# Fitting a nanobody to a bacterial NADAR protein

The surface this nanobody covers on its target, a bacterial NADAR family protein, consists of several helices and a neighbouring loop, with acidic side chains scattered among hydrophobic ones. The binder meets it through its three variable loops, CDR1, CDR2 and CDR3. Every structure and every statement about binding here is a computational prediction, with no measurement behind it.

Target sequence: MQEVYYFQAQKFVGTPHADQIRQVKTPKDAARMGRERSRPLRPDWEQVKDDIMRKAVLRKFETHADIREELLSTGDELIVENAPGDYYWGCGADGSGKNMLGQILVEVREIVRLSNQQ

Starting nanobody: EVQLVESGGGLVQAGGSLRLSCAASGRTNNIALIGWFRQAPGKERTFVARIGWRTGSTYYADSVKGRFTISRDNAKNTVYLQMNSLKPEDTAIYYCAALPVTSLDLEYSYWGQGTQVTVSS

The predicted pose of the binder on its target:
Amino acid sequence: MQEVYYFQAQKFVGTPHADQIRQVKTPKDAARMGRERSRPLRPDWEQVKDDIMRKAVLRKFETHADIREELLSTGDELIVENAPGDYYWGCGADGSGKNMLGQILVEVREIVRLSNQQ
Amino acid sequence: EVQLVESGGGLVQAGGSLRLSCAASGRTNNIALIGWFRQAPGKERTFVARIGWRTGSTYYADSVKGRFTISRDNAKNTVYLQMNSLKPEDTAIYYCAALPVTSLDLEYSYWGQGTQVTVSS
Repeated sequence: MQEVYYFQAQKFVGTPHADQIRQVKTPKDAARMGRERSRPLRPDWEQVKDDIMRKAVLRKFETHADIREELLSTGDELIVENAPGDYYWGCGADGSGKNMLGQILVEVREIVRLSNQQ
Repeated sequence: EVQLVESGGGLVQAGGSLRLSCAASGRTNNIALIGWFRQAPGKERTFVARIGWRTGSTYYADSVKGRFTISRDNAKNTVYLQMNSLKPEDTAIYYCAALPVTSLDLEYSYWGQGTQVTVSS
């Protein structure tokens, strides 16, 4: 299962909407369904969302060796998600966003680096 | 944001060669992969080749192996597709695309405008 489907479905875990998200044909449709405001999020979403994102990101780099090597080749550089409309996961239009996805990528880079030393 | 501009397309006879360029600008340190794709008239866009932005690791579609070579010049933020032994079936609009390090869905998020390659017999 692609990591976008996992992330978006986790917002609605235990409901039919989560199952529907896992079954759509494209990651874009999964993301659209994950943004539907008429459906309540899991009650603890704000407490778990960073861990769920971290798991999705880690699985991506554990699964895809060529992209894993590109991540490691960033060395110790900051990683920035340039999402103009997203001030939590990205930097937003003016660069003031929290860049939490970029921060998680830096954490995952170190996890993967240590794993590769085995 | 990453911006991509293709160039180098044109008309060439079968058996000839062309070299396509893909110039990247903007936040290019966020790129993980650059890929070339092509779309023949009335067909879906298909994969041609990709290169790792930092590693230089390459991968090719079977239909172009041995004829096409993807490479990069880091000093110029430019990726090239050297196309040799061209065939009429290589006729298409060629697009370059970038997959950022931050991509969770492993889909190419930034696309160029395309450059036409026409191979006459």

Residues are numbered sequentially along each chain, without an antibody numbering scheme. Each variant is made from the best design so far, the incumbent, and compared with it. All changes are in the binder.

## 1. Y110M

Y110 in CDR3 only brushes target N82. What happens when methionine replaces it?

Prediction: Computed binding is essentially unchanged, and the starting design remains the incumbent. M110 finds no lasting contact. The position probably lies too far toward the rim for this exchange to matter.

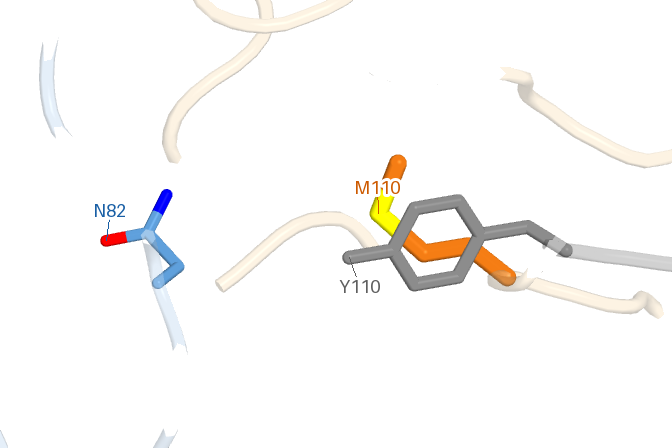
Y110M beside target N82, with the old side chain in gray, the new one in orange and target residues in blue. In every panel, a dashed line is a polar contact in that particular model; some don't hold up in repeat predictions, and the text doesn't count them.

## 2. L33E

L33 in CDR1 rests against target I67. How does glutamate fare in its place?

Prediction: The modelled interaction gets much weaker, and the change is dropped. The binder no longer has a reliable placement on the target. A likely cause is that a charge replaces a hydrophobic contact, close to the target's own acidic D66 and E70.

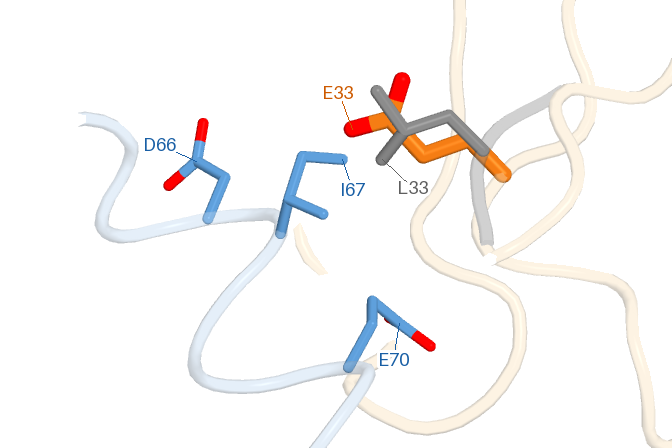
L33E with target D66, I67 and E70.

## 3. S103A

S103 in CDR3 hydrogen-bonds to target K60 through its backbone. What does removing its hydroxyl do?

Prediction: Predicted binding stays about level, so the incumbent stands. A103 keeps the backbone bond, which suggests that the hydroxyl adds little. Elsewhere, binder V101 gains contact with target L71, while binder R27 loses its hydrogen bond to target N82.

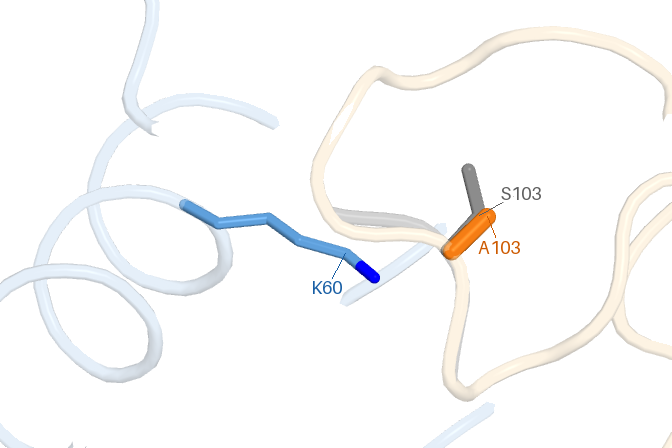
S103A with target K60.

## 4. S103D

The same serine, with its backbone bond to target K60, becomes aspartate. How does an acid do near this lysine?

Prediction: This variant is a poorer predicted binder and is set aside. D103 keeps the backbone bond but forms no salt bridge. The bond from binder R27 to target N82 disappears, though alanine loses it too at no cost. Perhaps the site has little room for a larger, charged group that finds no partner.

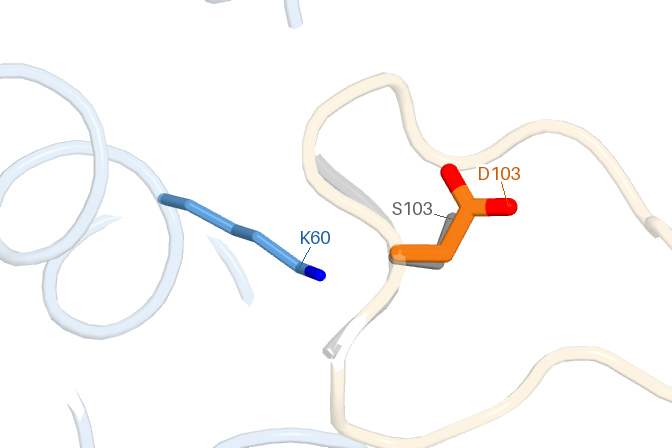
S103D with target K60.

## 5. D105E and L106G

In CDR3, D105 lies against target V4 and P27, and L106 against target K60 and H64. What follows from lengthening the acid and removing the leucine side chain together?

Prediction: Computed binding goes down sharply, and neither change is kept. The complex is too uncertain for its contacts to be read. Glycine may loosen the loop, or the longer acid may fit badly, but the pair cannot tell us which.

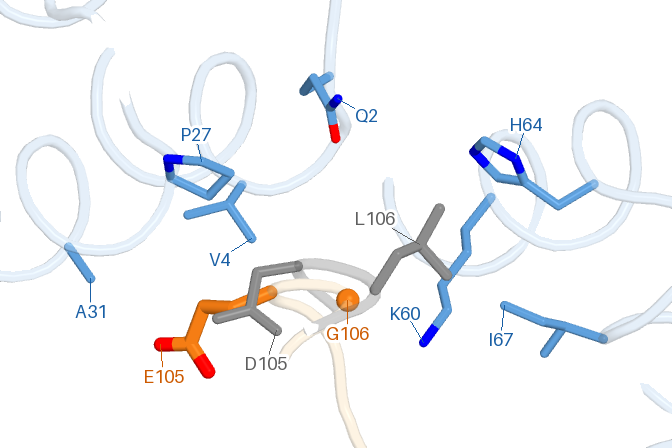
D105E and L106G with target Q2, V4, P27, A31, K60, H64 and I67.

## 6. S103W

Binder S103, backbone-bonded to target K60, now becomes tryptophan. What does a large ring do here?

Prediction: The variant comes out far behind in the prediction and is discarded. No convincing bound arrangement emerges. Taken with alanine and aspartate, this suggests a tight spot where a small, neutral residue lets the backbone approach the target.

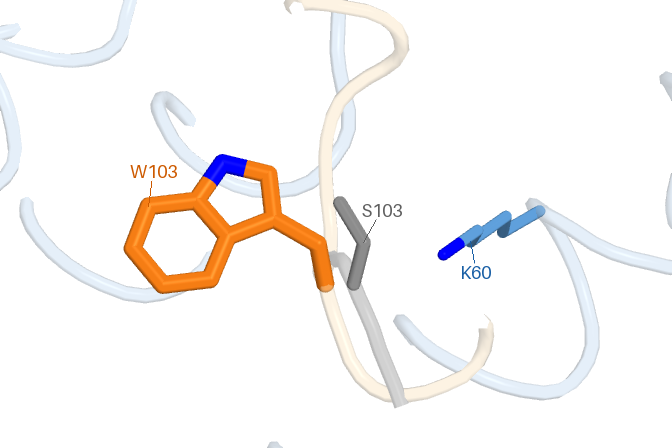
S103W with target K60.

## 7. T55N

T55 in CDR2 sits against target E69 and E70, hydrogen-bonding to E70 through both backbone and side chain. How does another polar residue, asparagine, compare?

Prediction: Predicted binding is greatly reduced, so threonine stays. The model cannot place this variant with confidence. Asparagine can donate hydrogen bonds, but it differs in reach and lacks threonine's methyl group, so the fit probably depends on shape as well as polarity.

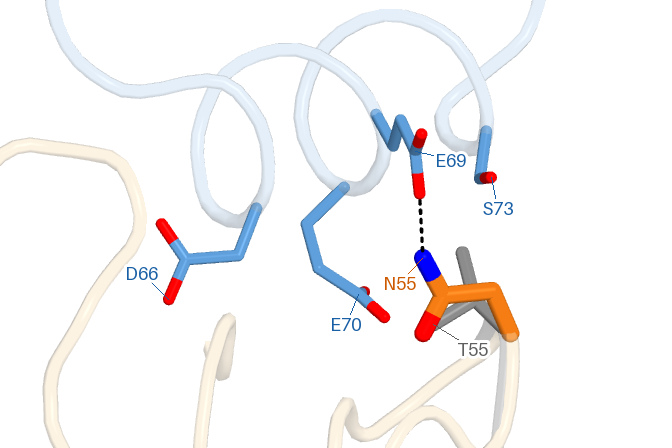
T55N with target D66, E69, E70 and S73.

## 8. L106D

Binder L106 leans on target K60 and H64. What is the effect of aspartate at this position, with no other change?

Prediction: The modelled interaction gets stronger, and L106D enters the incumbent. The contacts do not explain the gain. D106 merely grazes target Q2, and hydrogen bonds from binder R27 to target N82 and from the binder V101 backbone to target K60 are lost. The leucine's contacts appear to be dispensable.

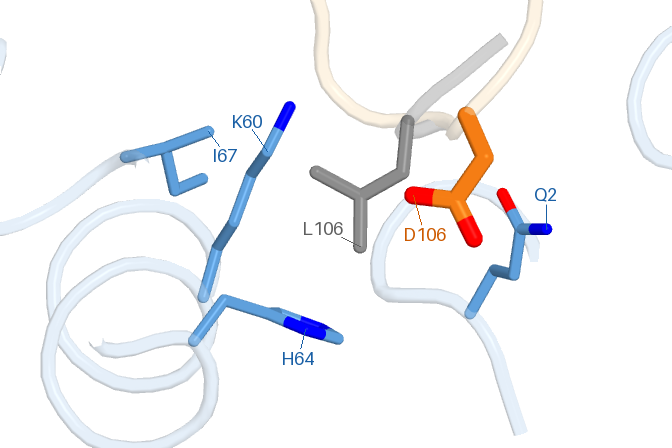
L106D with target Q2, K60, H64 and I67.

## 9. T55L

Binder T55 touches target E69 and E70 and offers its hydroxyl to E70. How does a purely hydrophobic side chain do?

Prediction: Computed binding goes down, and the change is not retained. L55 keeps the backbone bond, touches both glutamates and reaches target S73, but it cannot make the side-chain hydrogen bond. Binder A32 also loses contact with target E70. Since asparagine fares poorly too, threonine's combination of compact shape and hydroxyl seems to be what suits this site.

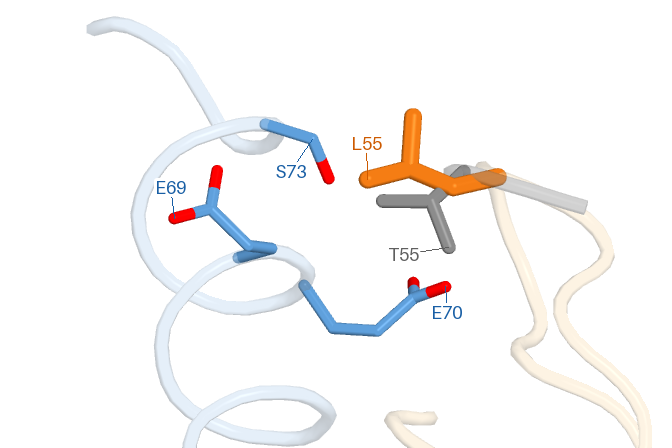
T55L with target E69, E70 and S73.

## 10. G52R

G52 in CDR2 makes only slight contact with target E70. What happens when arginine is placed beside this acidic helix?

Prediction: The result is a much poorer predicted binder, with no dependable docking position, and glycine stays. Although the charges are complementary, there may be no room for a long side chain where the loop runs so close to the helix. The loop may also need backbone angles that favor glycine.

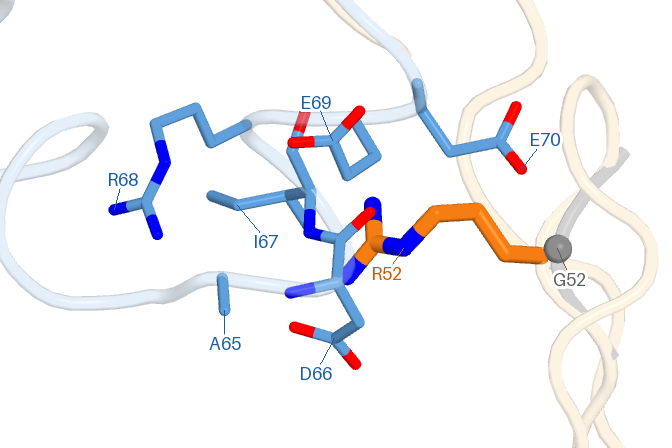
G52R laid onto the earlier design's pose, with target A65, D66, I67, R68, E69 and E70.

## 11. V101L

Binder V101 in CDR3 lightly touches target F61, I79 and L105. What difference does the slightly longer leucine make?

Prediction: Predicted binding is improved, and V101L is carried forward. Binder L101 settles against target E70 and L71 and restores the backbone bond to target K60. Binder R27 regains its bond to target N82, while binder L104 and D106 gain contact with target F7 and Q2, respectively. The extra reach probably fills a largely hydrophobic recess and steadies the loop.

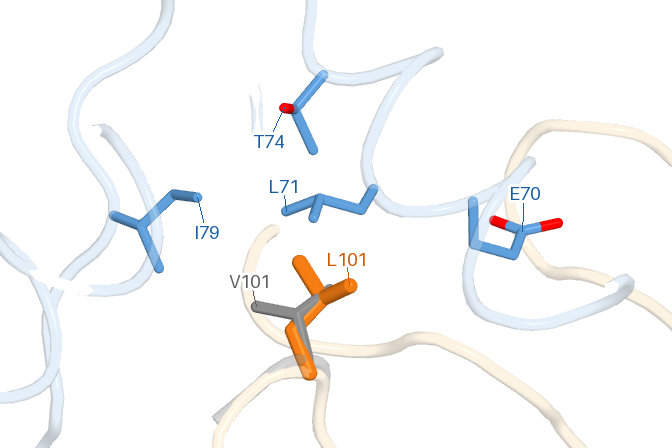
V101L with target E70, L71, T74 and I79.

## 12. R27L and R54Y

R27 in CDR1 touches and hydrogen-bonds to target N82. R54 in CDR2 has a backbone bond to target E70, lies along target S73 and T74, and forms a salt bridge with target E77. What comes of replacing both arginines?

Prediction: The two designs come out about even in the prediction, and the incumbent is retained. L27 still touches target N82, and Y54 keeps all of the arginine's contacts except the salt bridge. Binder E1 and L101 gain contact with target P84 and F61, respectively, while binder D106 leaves target Q2. Neither arginine looks indispensable, although opposing effects could be cancelling.

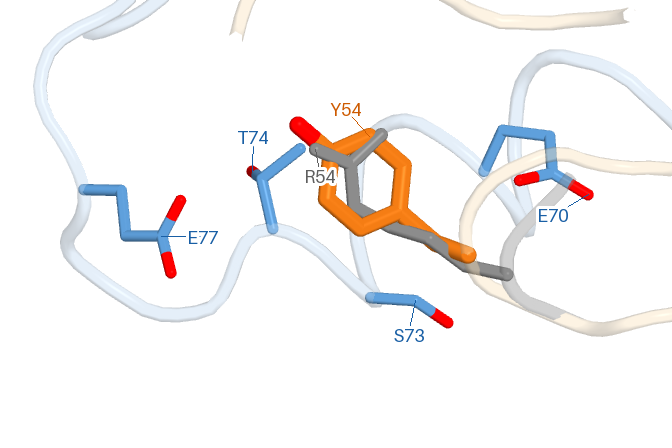
R54Y with target E70, S73, T74 and E77.

## 13. P100R

P100 in CDR3 has only a glancing contact with target K60. How does the design respond to arginine here?

Prediction: Computed binding goes up, and P100R joins the incumbent. R100 forms a salt bridge with target E81, and binder N30 gains a hydrogen bond to the same glutamate, while binder D106 loosens its contact with target Q2. The likely benefit is that a nearly idle position now pairs with an accessible charge. Removing proline's backbone constraint may contribute as well.

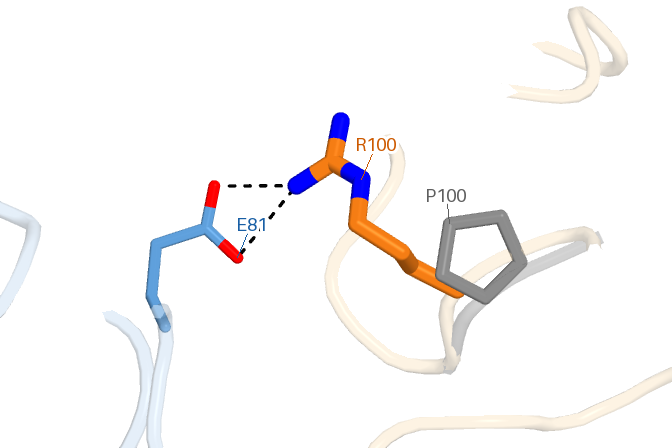
P100R with target E81.

## 14. N29Y

N29 in CDR1 skims target E77 and L78. What does tyrosine do at this edge of the interface?

Prediction: The modelled interaction gets weaker, so the change is left behind. Y29 hydrogen-bonds to target N82, but binder N30 loses its bonds to target E81 and the V80 backbone. Binder R54 also switches its salt bridge from target E77 to E70. Despite some added hydrophobic contact in CDR3, the ring seems to cost more by displacing its neighbours than it contributes.

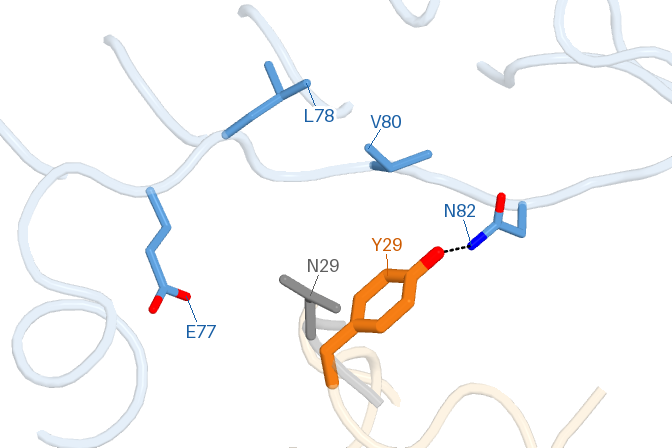
N29Y with target E77, L78, V80 and N82.

## 15. N29G and L33F

Binder N29 is in faint contact with target E77 and L78, and binder L33 rests on target I67. How does glycine at the first position combine with phenylalanine at the second?

Prediction: The pair comes out ahead in the prediction, and both changes pass into the incumbent. G29 has no stable contact, whereas F33 spreads across target D66, I67 and E70, and binder A32 now meets I67 too. Broader coverage of the helix by an uncharged ring is a plausible reason. Glycine could also help the loop settle, so neither change can be credited alone.

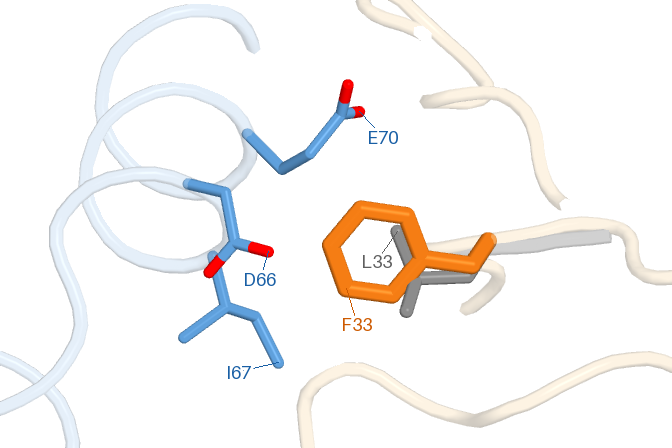
L33F with target D66, I67 and E70.

## 16. L101V

Binder L101 now touches target F61, E70 and L71 and has a backbone bond to target K60. What does a return to valine do in this setting?

Prediction: Predicted binding is reduced by a wide margin, and leucine stays. V101 still reaches target F61 and L71 but loses E70 and the bond to K60. Binder L104 loses its backbone pairing with target V4, and binder T102 its contact with target L101. New contacts elsewhere, including a salt bridge from binder D106 to target K60, do not compensate. This supports the inference that leucine's reach helps seat all of CDR3.

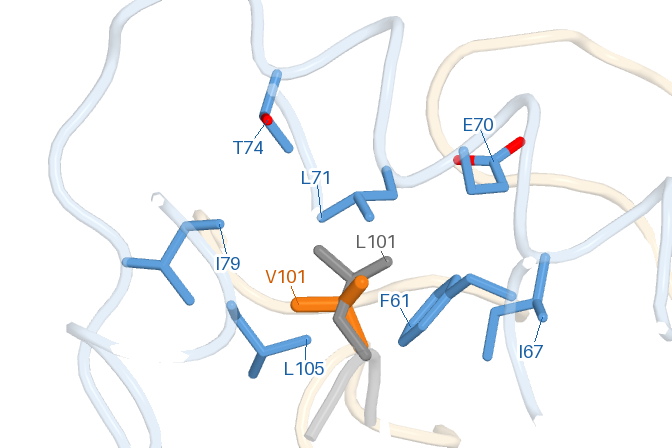
Binder L101V with target F61, I67, E70, L71, T74, I79 and L105.

## 17. T102F

T102 in CDR3 hydrogen-bonds to target E81 and sits against target E81, L101 and L105. How does phenylalanine compare?

Prediction: Computed binding hardly moves, and the incumbent keeps its place. F102 gives up E81 but touches target E3, M53, A56, V57 and K60 as well as both leucines. Meanwhile, binder N30 loses its bond to target V80, binder R54 its salt bridge to target E77, and binder L101 its bond to target K60. The wider packing, with new backbone bonds from binder E1 and R27 to target N82, appears only to offset those losses.

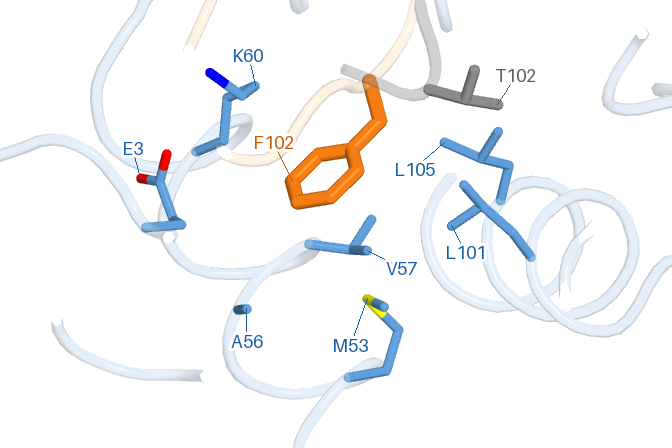
T102F with target E3, M53, A56, V57, K60, L101 and L105.

## 18. R54S and T102Q

Binder R54 spans target E70, S73, T74 and E77, while binder T102 contacts target E81, L101 and L105. What happens with serine at 54 and glutamine at 102?

Prediction: The modelled interaction gets far weaker, and both changes are rejected. S54 retains only the backbone bond to target E70. Q102 keeps the hydrogen bond to target E81 and the contact with target L101, but misses L105. Binder L104 also leaves target M53 and touches A56. The tolerated Y54 and F102 preserve the packing at their positions, so lost packing is a reasonable explanation, though the blame cannot be assigned to either change.

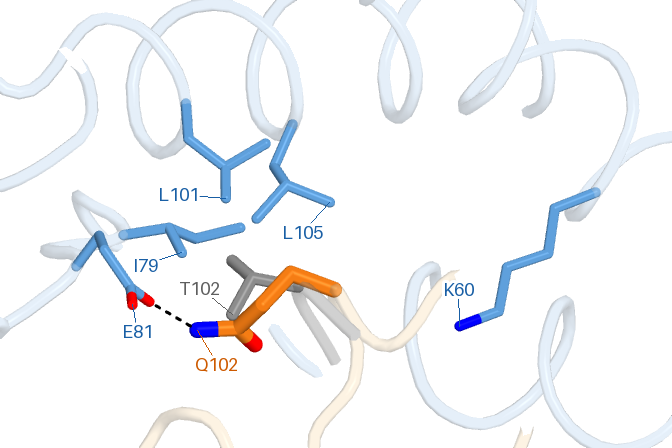
T102Q with target K60, I79, E81, L101 and L105.

## The resulting design

The best design is variant 15, which carries N29G, L33F, P100R, V101L and L106D. It is a far better predicted binder than the starting nanobody, and its interface is modelled with confidence.

Final sequence: EVQLVESGGGLVQAGGSLRLSCAASGRTGNIAFIGWFRQAPGKERTFVARIGWRTGSTYYADSVKGRFTISRDNAKNTVYLQMNSLKPEDTAIYYCAALRLTSLDDEYSYWGQGTQVTVSS

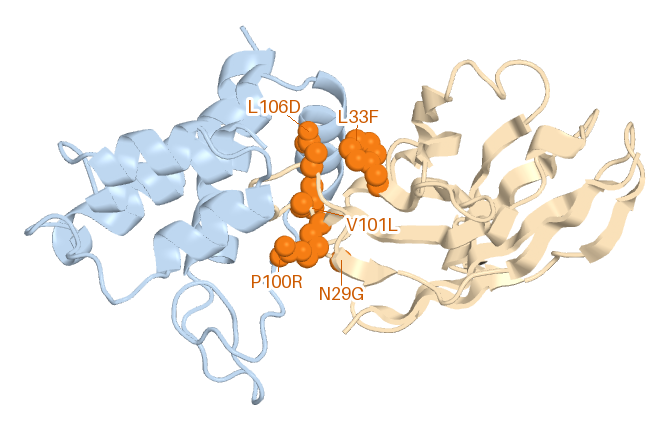
The whole final complex, with the target in pale blue, the binder in pale orange and side chains that differ from the start as orange spheres.

## What this target wants from a binder

Along the target helix bearing D66, I67 and E70, the predictions favor a close fit. That means a hydrophobic side chain at binder position 33, glycine at 52 and threonine at 55, with the backbone of residues 53 to 55 bonded to target E70. Binder R50 pairs with target D66, though it is never varied. Position 54 appears to suit a side chain large enough to cover target S73 and T74, with or without a charge.

In CDR3, the predictions favor leucine at 101 against target F61 and L71, and arginine at 100 opposite target E81. Position 102 accepts threonine or phenylalanine, both of which reach target L105, while 103 does best small and neutral. Binder L104, also never varied, rests against target V4, F7 and M53. Aspartate is preferred to leucine at 106, for reasons the contacts leave open.

The changes to avoid, according to the predictions, are an acid at 33 or 103, bulk at 29, 52 or 103, asparagine or leucine at 55, and valine at 101. The pairs D105E with L106G and R54S with T102Q are also strongly disfavored. Above all, the predictions favor new contacts that leave the neighbouring backbone bonds and packing intact.